The starting design was an antibody Fv modelled against a STAS/SEC14 domain-containing protein from Hymenobacteraceae.

Target: MQVGISKHIKISYRKDMQTVIIRWQQPVSFTEFKLNCLAILGMAKENEAASWLLDCRSKGEVTQQESQWLVEEFYPKALQMVAAQLCVAWLLNPRQMQRLQEGETFTALTEPHPNVHRKAFMTEQEAVDWLEHSIEEYACRPKTN

Starting design: VH: QVQLQESGPGLVKPSETLSLTCTVSGFSDKYYFDHWVRQAPGKGLEWLGVIDSDGRPYYNTPFTSRLTISVDTSKNQFSLKLSSVTAADTAVYYCARYTKGLRQHWGQGTLVTVSS VL: EIVLTQSPDFQSVTPKEKVTITCRASQSVSNRLHWYQQKPDQSPKLLIKHASTLLSGIPSRFSGSGSGTDFTLTINSLEAEDAATYYCQQSNGQPFTFGQGTKLEIK

The two are predicted to dock like this:
């Protein structure tokens, strides 16, 4: 089921996977990017979802500024609001994946984090498979009690 | 047919580092988690830690200062190092690989004795 | 850390009878509770995942039930080869933990 919001993104919750999915439809400004990510938090809290799929294939480059904001501001807020453990799959196009492999531009993906488990993929099937497995192994679920 | 085999010294001196390697053959899934579990003689199972195929580990709390788990994907191996061992670390050590659906492949275990 | 307490520690049972082993968690683990069998000199073997789901190849005389904090492993019509130590294990919170074990003997 899709719960689309705006011209820039489609965001939905898949109950069968306990996963929030956001798909960027076009490149966005840094300000728009932050608002889009905060919408993930709203959807995730409403549905108690600690497993997320971020489809960036049509977003353009994930900039250093965006990546740094994710690490310094967004992930800490998400851990406080949603769950103690988060599983985040990044869906990238071939150009984005090549740039990730060639440099350190994706600190939001590459920096170790004890509570935010992340991995990049070029196919949705692999991303979904990884999320299902990681939810089990990392206990990416809101705490009960 | 998936096979896991622990290897390493069976005898380790107190205060030294226990080092084991698990070699995996016949495995084709891309995503998995590699676990180490031990069992002291006559005792129950104790979970030591886990590492994913990208080398991201998580350790059981009492072991965070002494335990290192690592992977070498080019050799289909993952390893355990436990520093500053004492007689309390004498145990059978098991390696295991978990895949989706909680399918599990276990090694047969190797006894490591800590003694002078 | 989530502590799992099994009961009993040891049980001697006549073949063909029903056996019940319990596992109590110190806090809720939802359905993320699993049962293992370990025979002498063998590695552990997963029997039941997620409280009640029987793994492929495991005899139907094994069943599991429960959720939250109280879980039960049941063996209907015990067979001689079921003599083993049984462990519960939770994966709801890291670190993952095992119960202390229940040793089962056949009379």
């Amino acid at each position: 089921m899709q719960v689309g919001i705006s011209k820039h993104i489609k965001i939905s919750y898949r109950k069968d996977m306990q996963t929030v999915i956001i798909r960027w439809q076009q490149p966005v400004s840094f300000t728009e990017f932050k608002l889009n990510c905060l919408a993930i938090l709203g959807m995730a809290k409403e549905n108690e979802a600690a497993s997320w799929l971020l489809d960036c294939r049509s977003k353009g480059e994930v900039t250093q500024q965006e990546s740094q904001w994710l690490v310094e501001e967004f992930y800490p807020k998400a851990l406080q609001m949603v769950a103690a453990q988060l599983c985040v799959a990044w869906l990238l196009n071939p150009r984005q994946m090549q740039r990730l492999q060639e440099g350190e531009t994706f600190t939001a993906l590459t920096e170790p984090h004890p509570n935010v488990h992340r991995k990049a993929f070029m196919t949705e099937q692999e991303a979904v498979d990884w999320l299902e497995h990681s939810i089990e192994e990392y206990a990416c679920r809101p705490k009960t009690n | 047919q998936v096979q896991l085999q622990e290897s390493g010294p069976g005898l380790v001196k107190p205060s030294e580092t226990l080092s084991l390697t698990c070699t995996v053959s016949g495995f084709s899934d891309k995503y998995y988690f590699d676990h180490w579990v031990r069992q002291a003689p006559g005792k129950g199972l104790e979970w030591l830690g886990v590492i994913d195929s990208d080398g991201r580990p998580y350790y059981n709390t009492p072991f965070t200062s002494r335990l290192t788990i690592s992977v070498d994907t080019s050799k289909n191996q993952f390893s355990l190092k436990l520093s500053s061992v004492t007689a309390a670390d004498t145990a059978v050590y098991y390696c295991a690989r978990y895949t989706k659906g909680l399918r599990q492949h276990w090694g047969q275990g190797t006894l490591v004795t800590v003694s002078s | 850390e989530i502590v799992l307490t099994q009961s009993p520690d040891f049980q001697s049972v006549t073949p063909k009878e029903k056996v019940t082993i319990t596992c109590r968690a110190s806090q809720s683990v939802s359905n993320r509770l699993h049962w293992y069998q370990q025979k002498p000199d063998q590695s552990p073997k997963l029997l039941i995942k997620h409280a009640s789901t029987l793994l492929s190849g495991i005899p139907s005389r094994f069943s599991g039930s429960g959720s939250g904090t109280d879980f039960t492993l049941t063996i209907n019509s015990l067979e001689a080869e079921d003599a083993a130590t049984y462990y519960c294990q939770q994966s709801n919170g890291q670190p993952f933990t095992f119960g202390q074990g229940t040793k089962l003997e056949i009379k």

Every structure and outcome here was computed rather than measured, with each effect judged by comparing predicted interfaces. Numbering is sequential along each chain; binder residues carry VH or VL, and unprefixed residues are the target's.

The Fv sat along the helical stretch from E126 to Y138. VH Y31 lay against K119, F121, E126 and W130, and VH F33 against H133, E137 and Y138. VH K30, VH D54 and VH K100 formed salt bridges with E126, K119 and D129, respectively, while VL R32, VL H50 and VL S91 converged on E136. This design was the first reference, meaning the best design so far, on which each trial was built.

## Trial 1: CDR-L2 and L3

With VL H50Y + VL Q94I, predicted association was strongly disfavored relative to the reference. VL H50 had hydrogen-bonded to E136, and VL Q94 to the E137 backbone. The variant could not be placed reliably, so loss of those bonds was only a plausible cause.

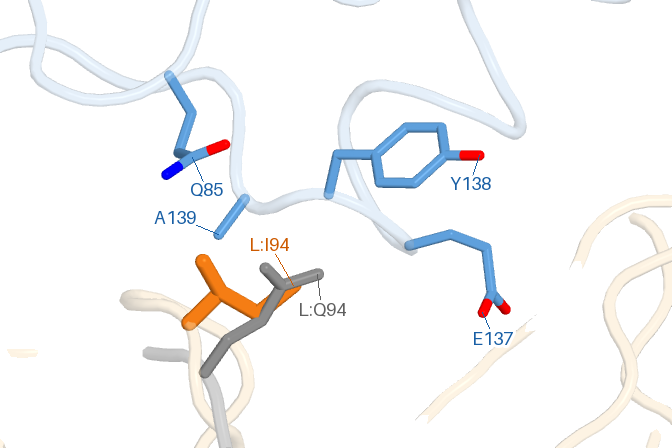
VL Q94I is shown near Q85, E137, Y138 and A139, with the old side chain gray, the new one orange and target residues blue. In every panel, a dashed line is a polar contact in that particular model; the text counts only contacts that most of the models share.

## Trial 2: CDR-H1

VH Y32L + VH F33Q sharply lowered predicted affinity. VH Y32 had only grazed H133, whereas VH F33 had rested on H133, E137 and Y138. Losing the latter ring was the likelier cause, though no dependable complex emerged to show it.

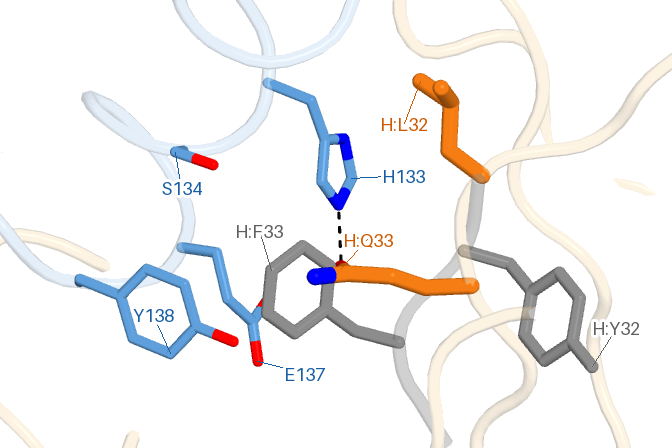
VH Y32L + VH F33Q are shown with H133, S134, E137 and Y138.

## Trial 3: CDR-H1 and H2

Had VH Y31R + VH R56E been adopted, the predicted hold on the target would have been far weaker. The substitutions removed the ring lying on F121 and W130 and the arginine bonded to the R118 backbone. Where the new side chains sat remained uncertain.

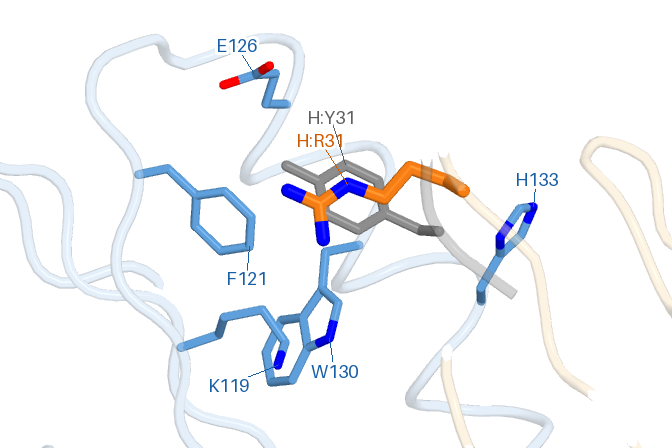
VH Y31R is shown with K119, F121, E126, W130 and H133.

## Trial 4: CDR-H3 and L3

For VH T99V + VH L102K + VL S91D, modelled association was heavily disfavored. VH T99 had brushed H133, while VH L102 had packed against E136 and VL S91 had hydrogen-bonded to it. Aspartate may have repelled that glutamate, but the variant had no trustworthy placement.

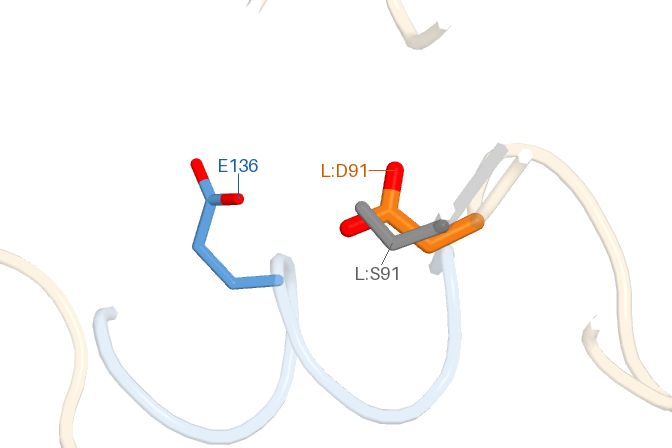
VL S91D is shown beside E136.

## Trial 5: CDR-H2 and L3

VH Y58I + VL G93R raised predicted affinity, and both entered the reference. Neither original residue had touched the target consistently. VH I58 now packed against Y138, while VL R93 skimmed A139 and T144. The added hydrophobic contact offered a reasonable explanation, although neither substitution was tested alone.

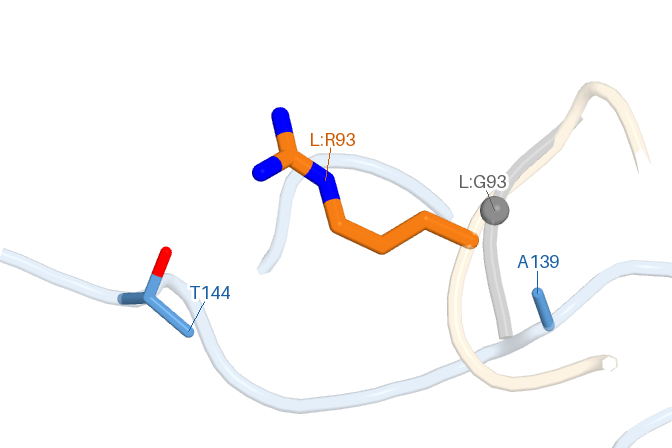
VL G93R is shown with A139 and T144.

## Trial 6: CDR-H1, H3 and L3

With VH Y32T + VH Y98S + VL N92E, the target was expected to be held more tightly, and this became the reference. VH Y98 had leaned on E137 and bonded to H133 through its backbone; the smaller serine hydrogen-bonded to both. VL E92 replaced a hydrogen bond to R141 with a salt bridge, while VH T32 stayed peripheral. VH Y31 gained a backbone bond to H133 but left E126. Better polar pairing may have contributed.

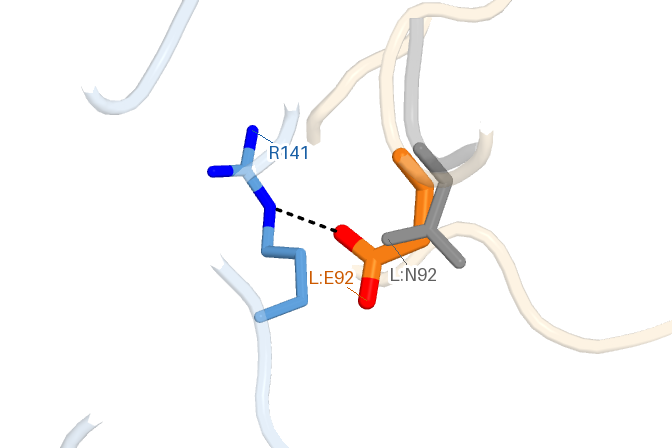
VL N92E is shown beside R141.

## Trial 7: CDR-H3 and L3

For the binder carrying VH L102F + VL R93P + VL Q94L, computed association was much less favorable. In the reference, VH L102 met E136, and VL R93 and VL Q94 bonded to the backbones of P142 and Y138. Proline and leucine side chains cannot make such bonds, but no reliable structure supported that explanation.

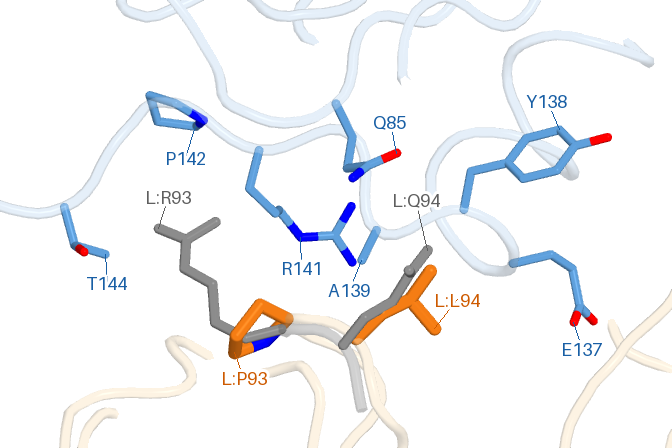
VL R93P + VL Q94L are overlaid on the reference pose, near Q85, Y138, R141 and P142.

## Trial 8: CDR-L3

VL S91N + VL E92N increased predicted affinity and were carried forward. VL S91 had made a backbone bond to R141; asparagine instead engaged both the side chain and backbone of E136, as suits an amide. VL N92, the starting residue restored, traded the R141 salt bridge for a hydrogen bond, and VH K100 gained a salt bridge with E132. The bridge to R141 thus appeared dispensable here.

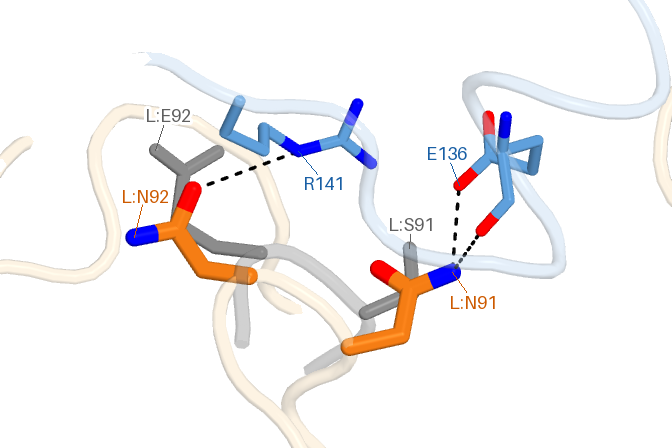
VL S91N + VL E92N are shown with E136 and R141.

## Trial 9: CDR-H3 and L3

Adopting VH L102K + VL N91Y would have greatly loosened the modelled hold. VH K102 kept contact with E136 and added a salt bridge to E137, but VL Y91 lost the bonds to E136, as did VL H50. The new charge pair apparently could not offset that disrupted network.

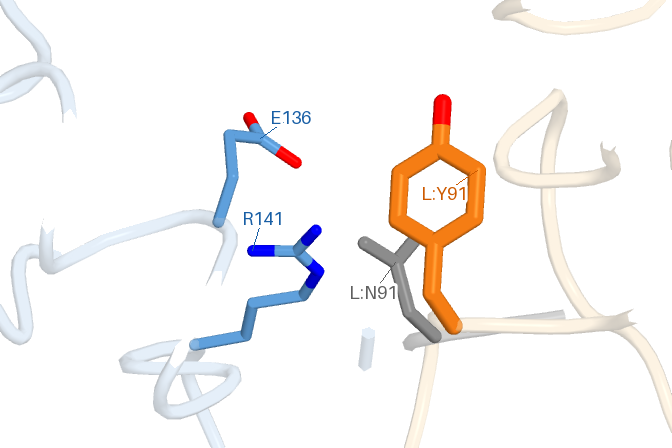
VL N91Y is shown with E136 and R141.

## Trial 10: CDR-H1 and L3

With VH K30S + VL N92Q + VL Q94N, predicted association was disfavored relative to the reference. VL Q92 still bonded to R141, but VH S30 gave up the E126 salt bridge, and VL N94 lost Q85 and the Y138 backbone. Both shortened side chains probably lacked the necessary reach.

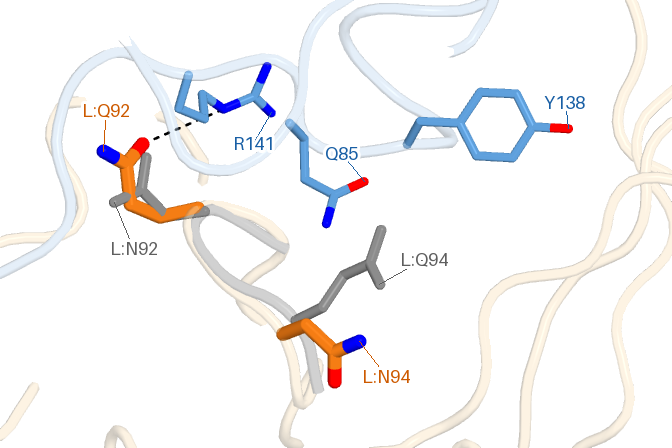
VL N92Q + VL Q94N are shown with Q85, Y138 and R141.

## Trial 11: CDR-H1 and L3

VH F33Y + VL F96L lowered computed affinity. VH Y33 retained its packing and added a hydrogen bond to S134, but VL L96 lost the contacts with E137 and A139. That loss, alongside the broken bridge between VH K100 and E132, may have outweighed the gain.

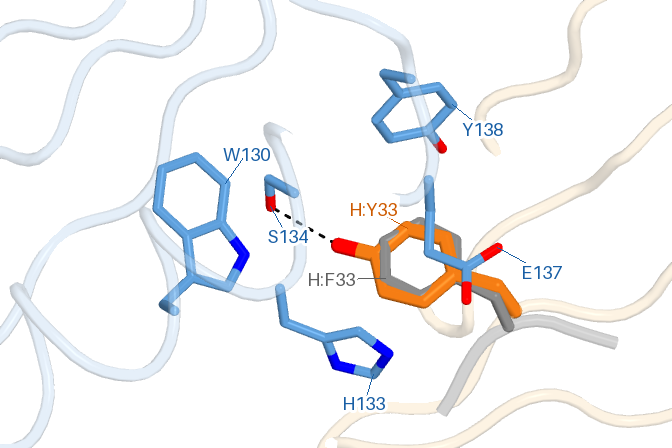
VH F33Y is shown with W130, H133, S134, E137 and Y138.

## Trial 12: CDR-H1, H3 and L3

With VH Y31F + VH L102S + VL Q94P, the target was predicted to be held far more weakly. VH F31 preserved the aromatic packing, though not the backbone bond to H133. VH S102 lost E136, and VL P94 exchanged Q85 and the Y138 bond for contact with A139. Neighboring VL R93 also released P142, suggesting that proline disturbed the loop.

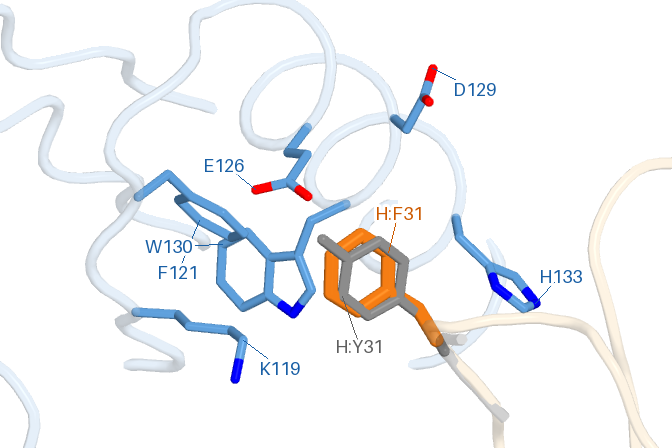
VH Y31F is shown with K119, F121, W130 and H133.

## Trial 13: CDR-H1 and H3

For VH K30E + VH S98E, predicted association fell far below the reference. VH K30 had paired with E126, and VH S98 with E137. Placing glutamates opposite glutamates probably caused repulsion, although no convincing binding arrangement emerged.

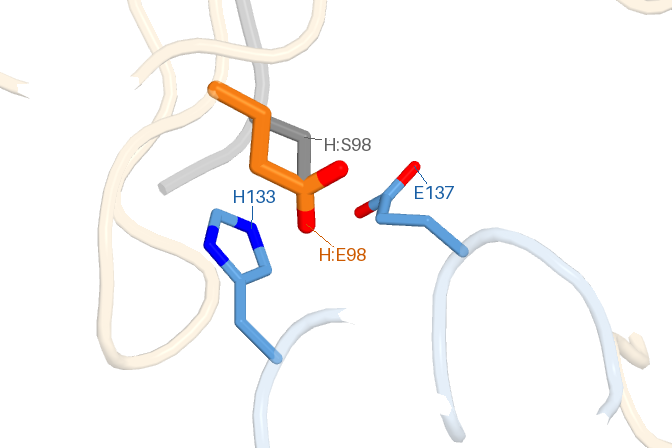
VH S98E is shown with H133 and E137.

## Trial 14: CDR-H1 and L3

VH Y31R + VL N91F reduced modelled affinity. VH R31 kept W130 but lost K119, F121 and H133, while VL F91 merely grazed E136 instead of bonding to it. Arginine seemed a poor match beside K119, and phenylalanine offered no side-chain hydrogen-bond donor.

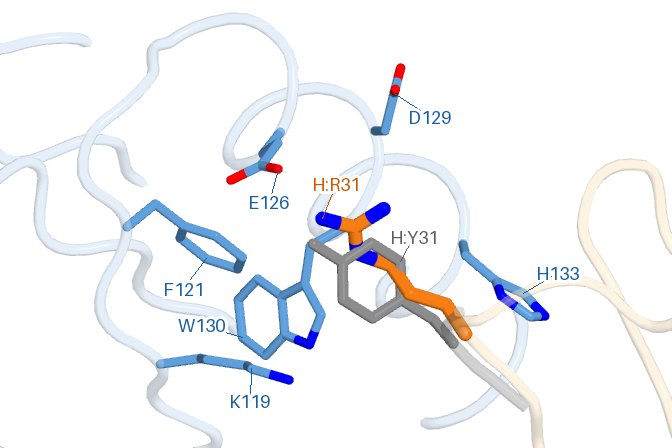
VH Y31R is shown with K119, F121, W130 and H133.

## Trial 15: CDR-H2 and L2

Had VH D54N + VL H50A been adopted, the expected hold would have been much weaker. The substitutions removed the charge paired with K119 and the ring bonded to E136. Either loss could have mattered, and the variant's position on the target was unresolved.

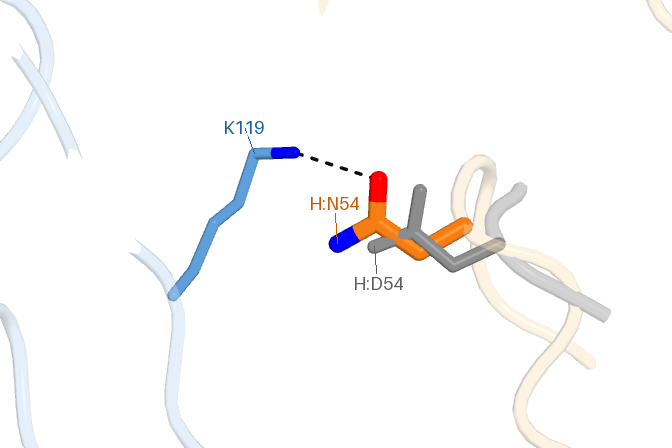
VH D54N is shown beside K119.

## The final design and the target's preferences

The best design came from trial 8 and ranked far above the start, with a moderately confident predicted interface. It carried VH Y32T + VH Y58I + VH Y98S + VL S91N + VL G93R.

Final design: VH: QVQLQESGPGLVKPSETLSLTCTVSGFSDKYTFDHWVRQAPGKGLEWLGVIDSDGRPIYNTPFTSRLTISVDTSKNQFSLKLSSVTAADTAVYYCARSTKGLRQHWGQGTLVTVSS VL: EIVLTQSPDFQSVTPKEKVTITCRASQSVSNRLHWYQQKPDQSPKLLIKHASTLLSGIPSRFSGSGSGTDFTLTINSLEAEDAATYYCQQNNRQPFTFGQGTKLEIK

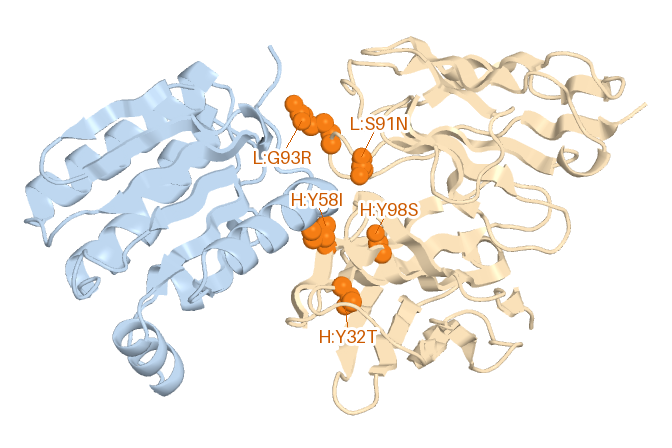
The final complex is shown with the target pale blue, the binder pale orange and side chains differing from the start as orange spheres.

The predictions favored aromatic packing by VH Y31 on K119, F121 and W130, by VH F33 on H133, E137 and Y138, and by VL F96 on E137 and A139. Aliphatic VH I58 and VH L102 added contact with Y138 and E136.

Around that core they favored hydrogen-bond donors: VL H50 and VL N91 for E136, VH H35 and VH S98 for E137, and long VL R93 and VL Q94 for the target backbone. Complementary charges completed the site, with lysines at VH 30 and VH 100 facing the acidic helix and aspartate at VH 54 facing K119.

Because substitutions came in groups, these individual preferences remained inferences. The predictions argued against acids at VH 30, VH 98 or VL 91, large rings at VL 91, arginine at VH 31, and replacing VL H50, VL Q94 or VH L102.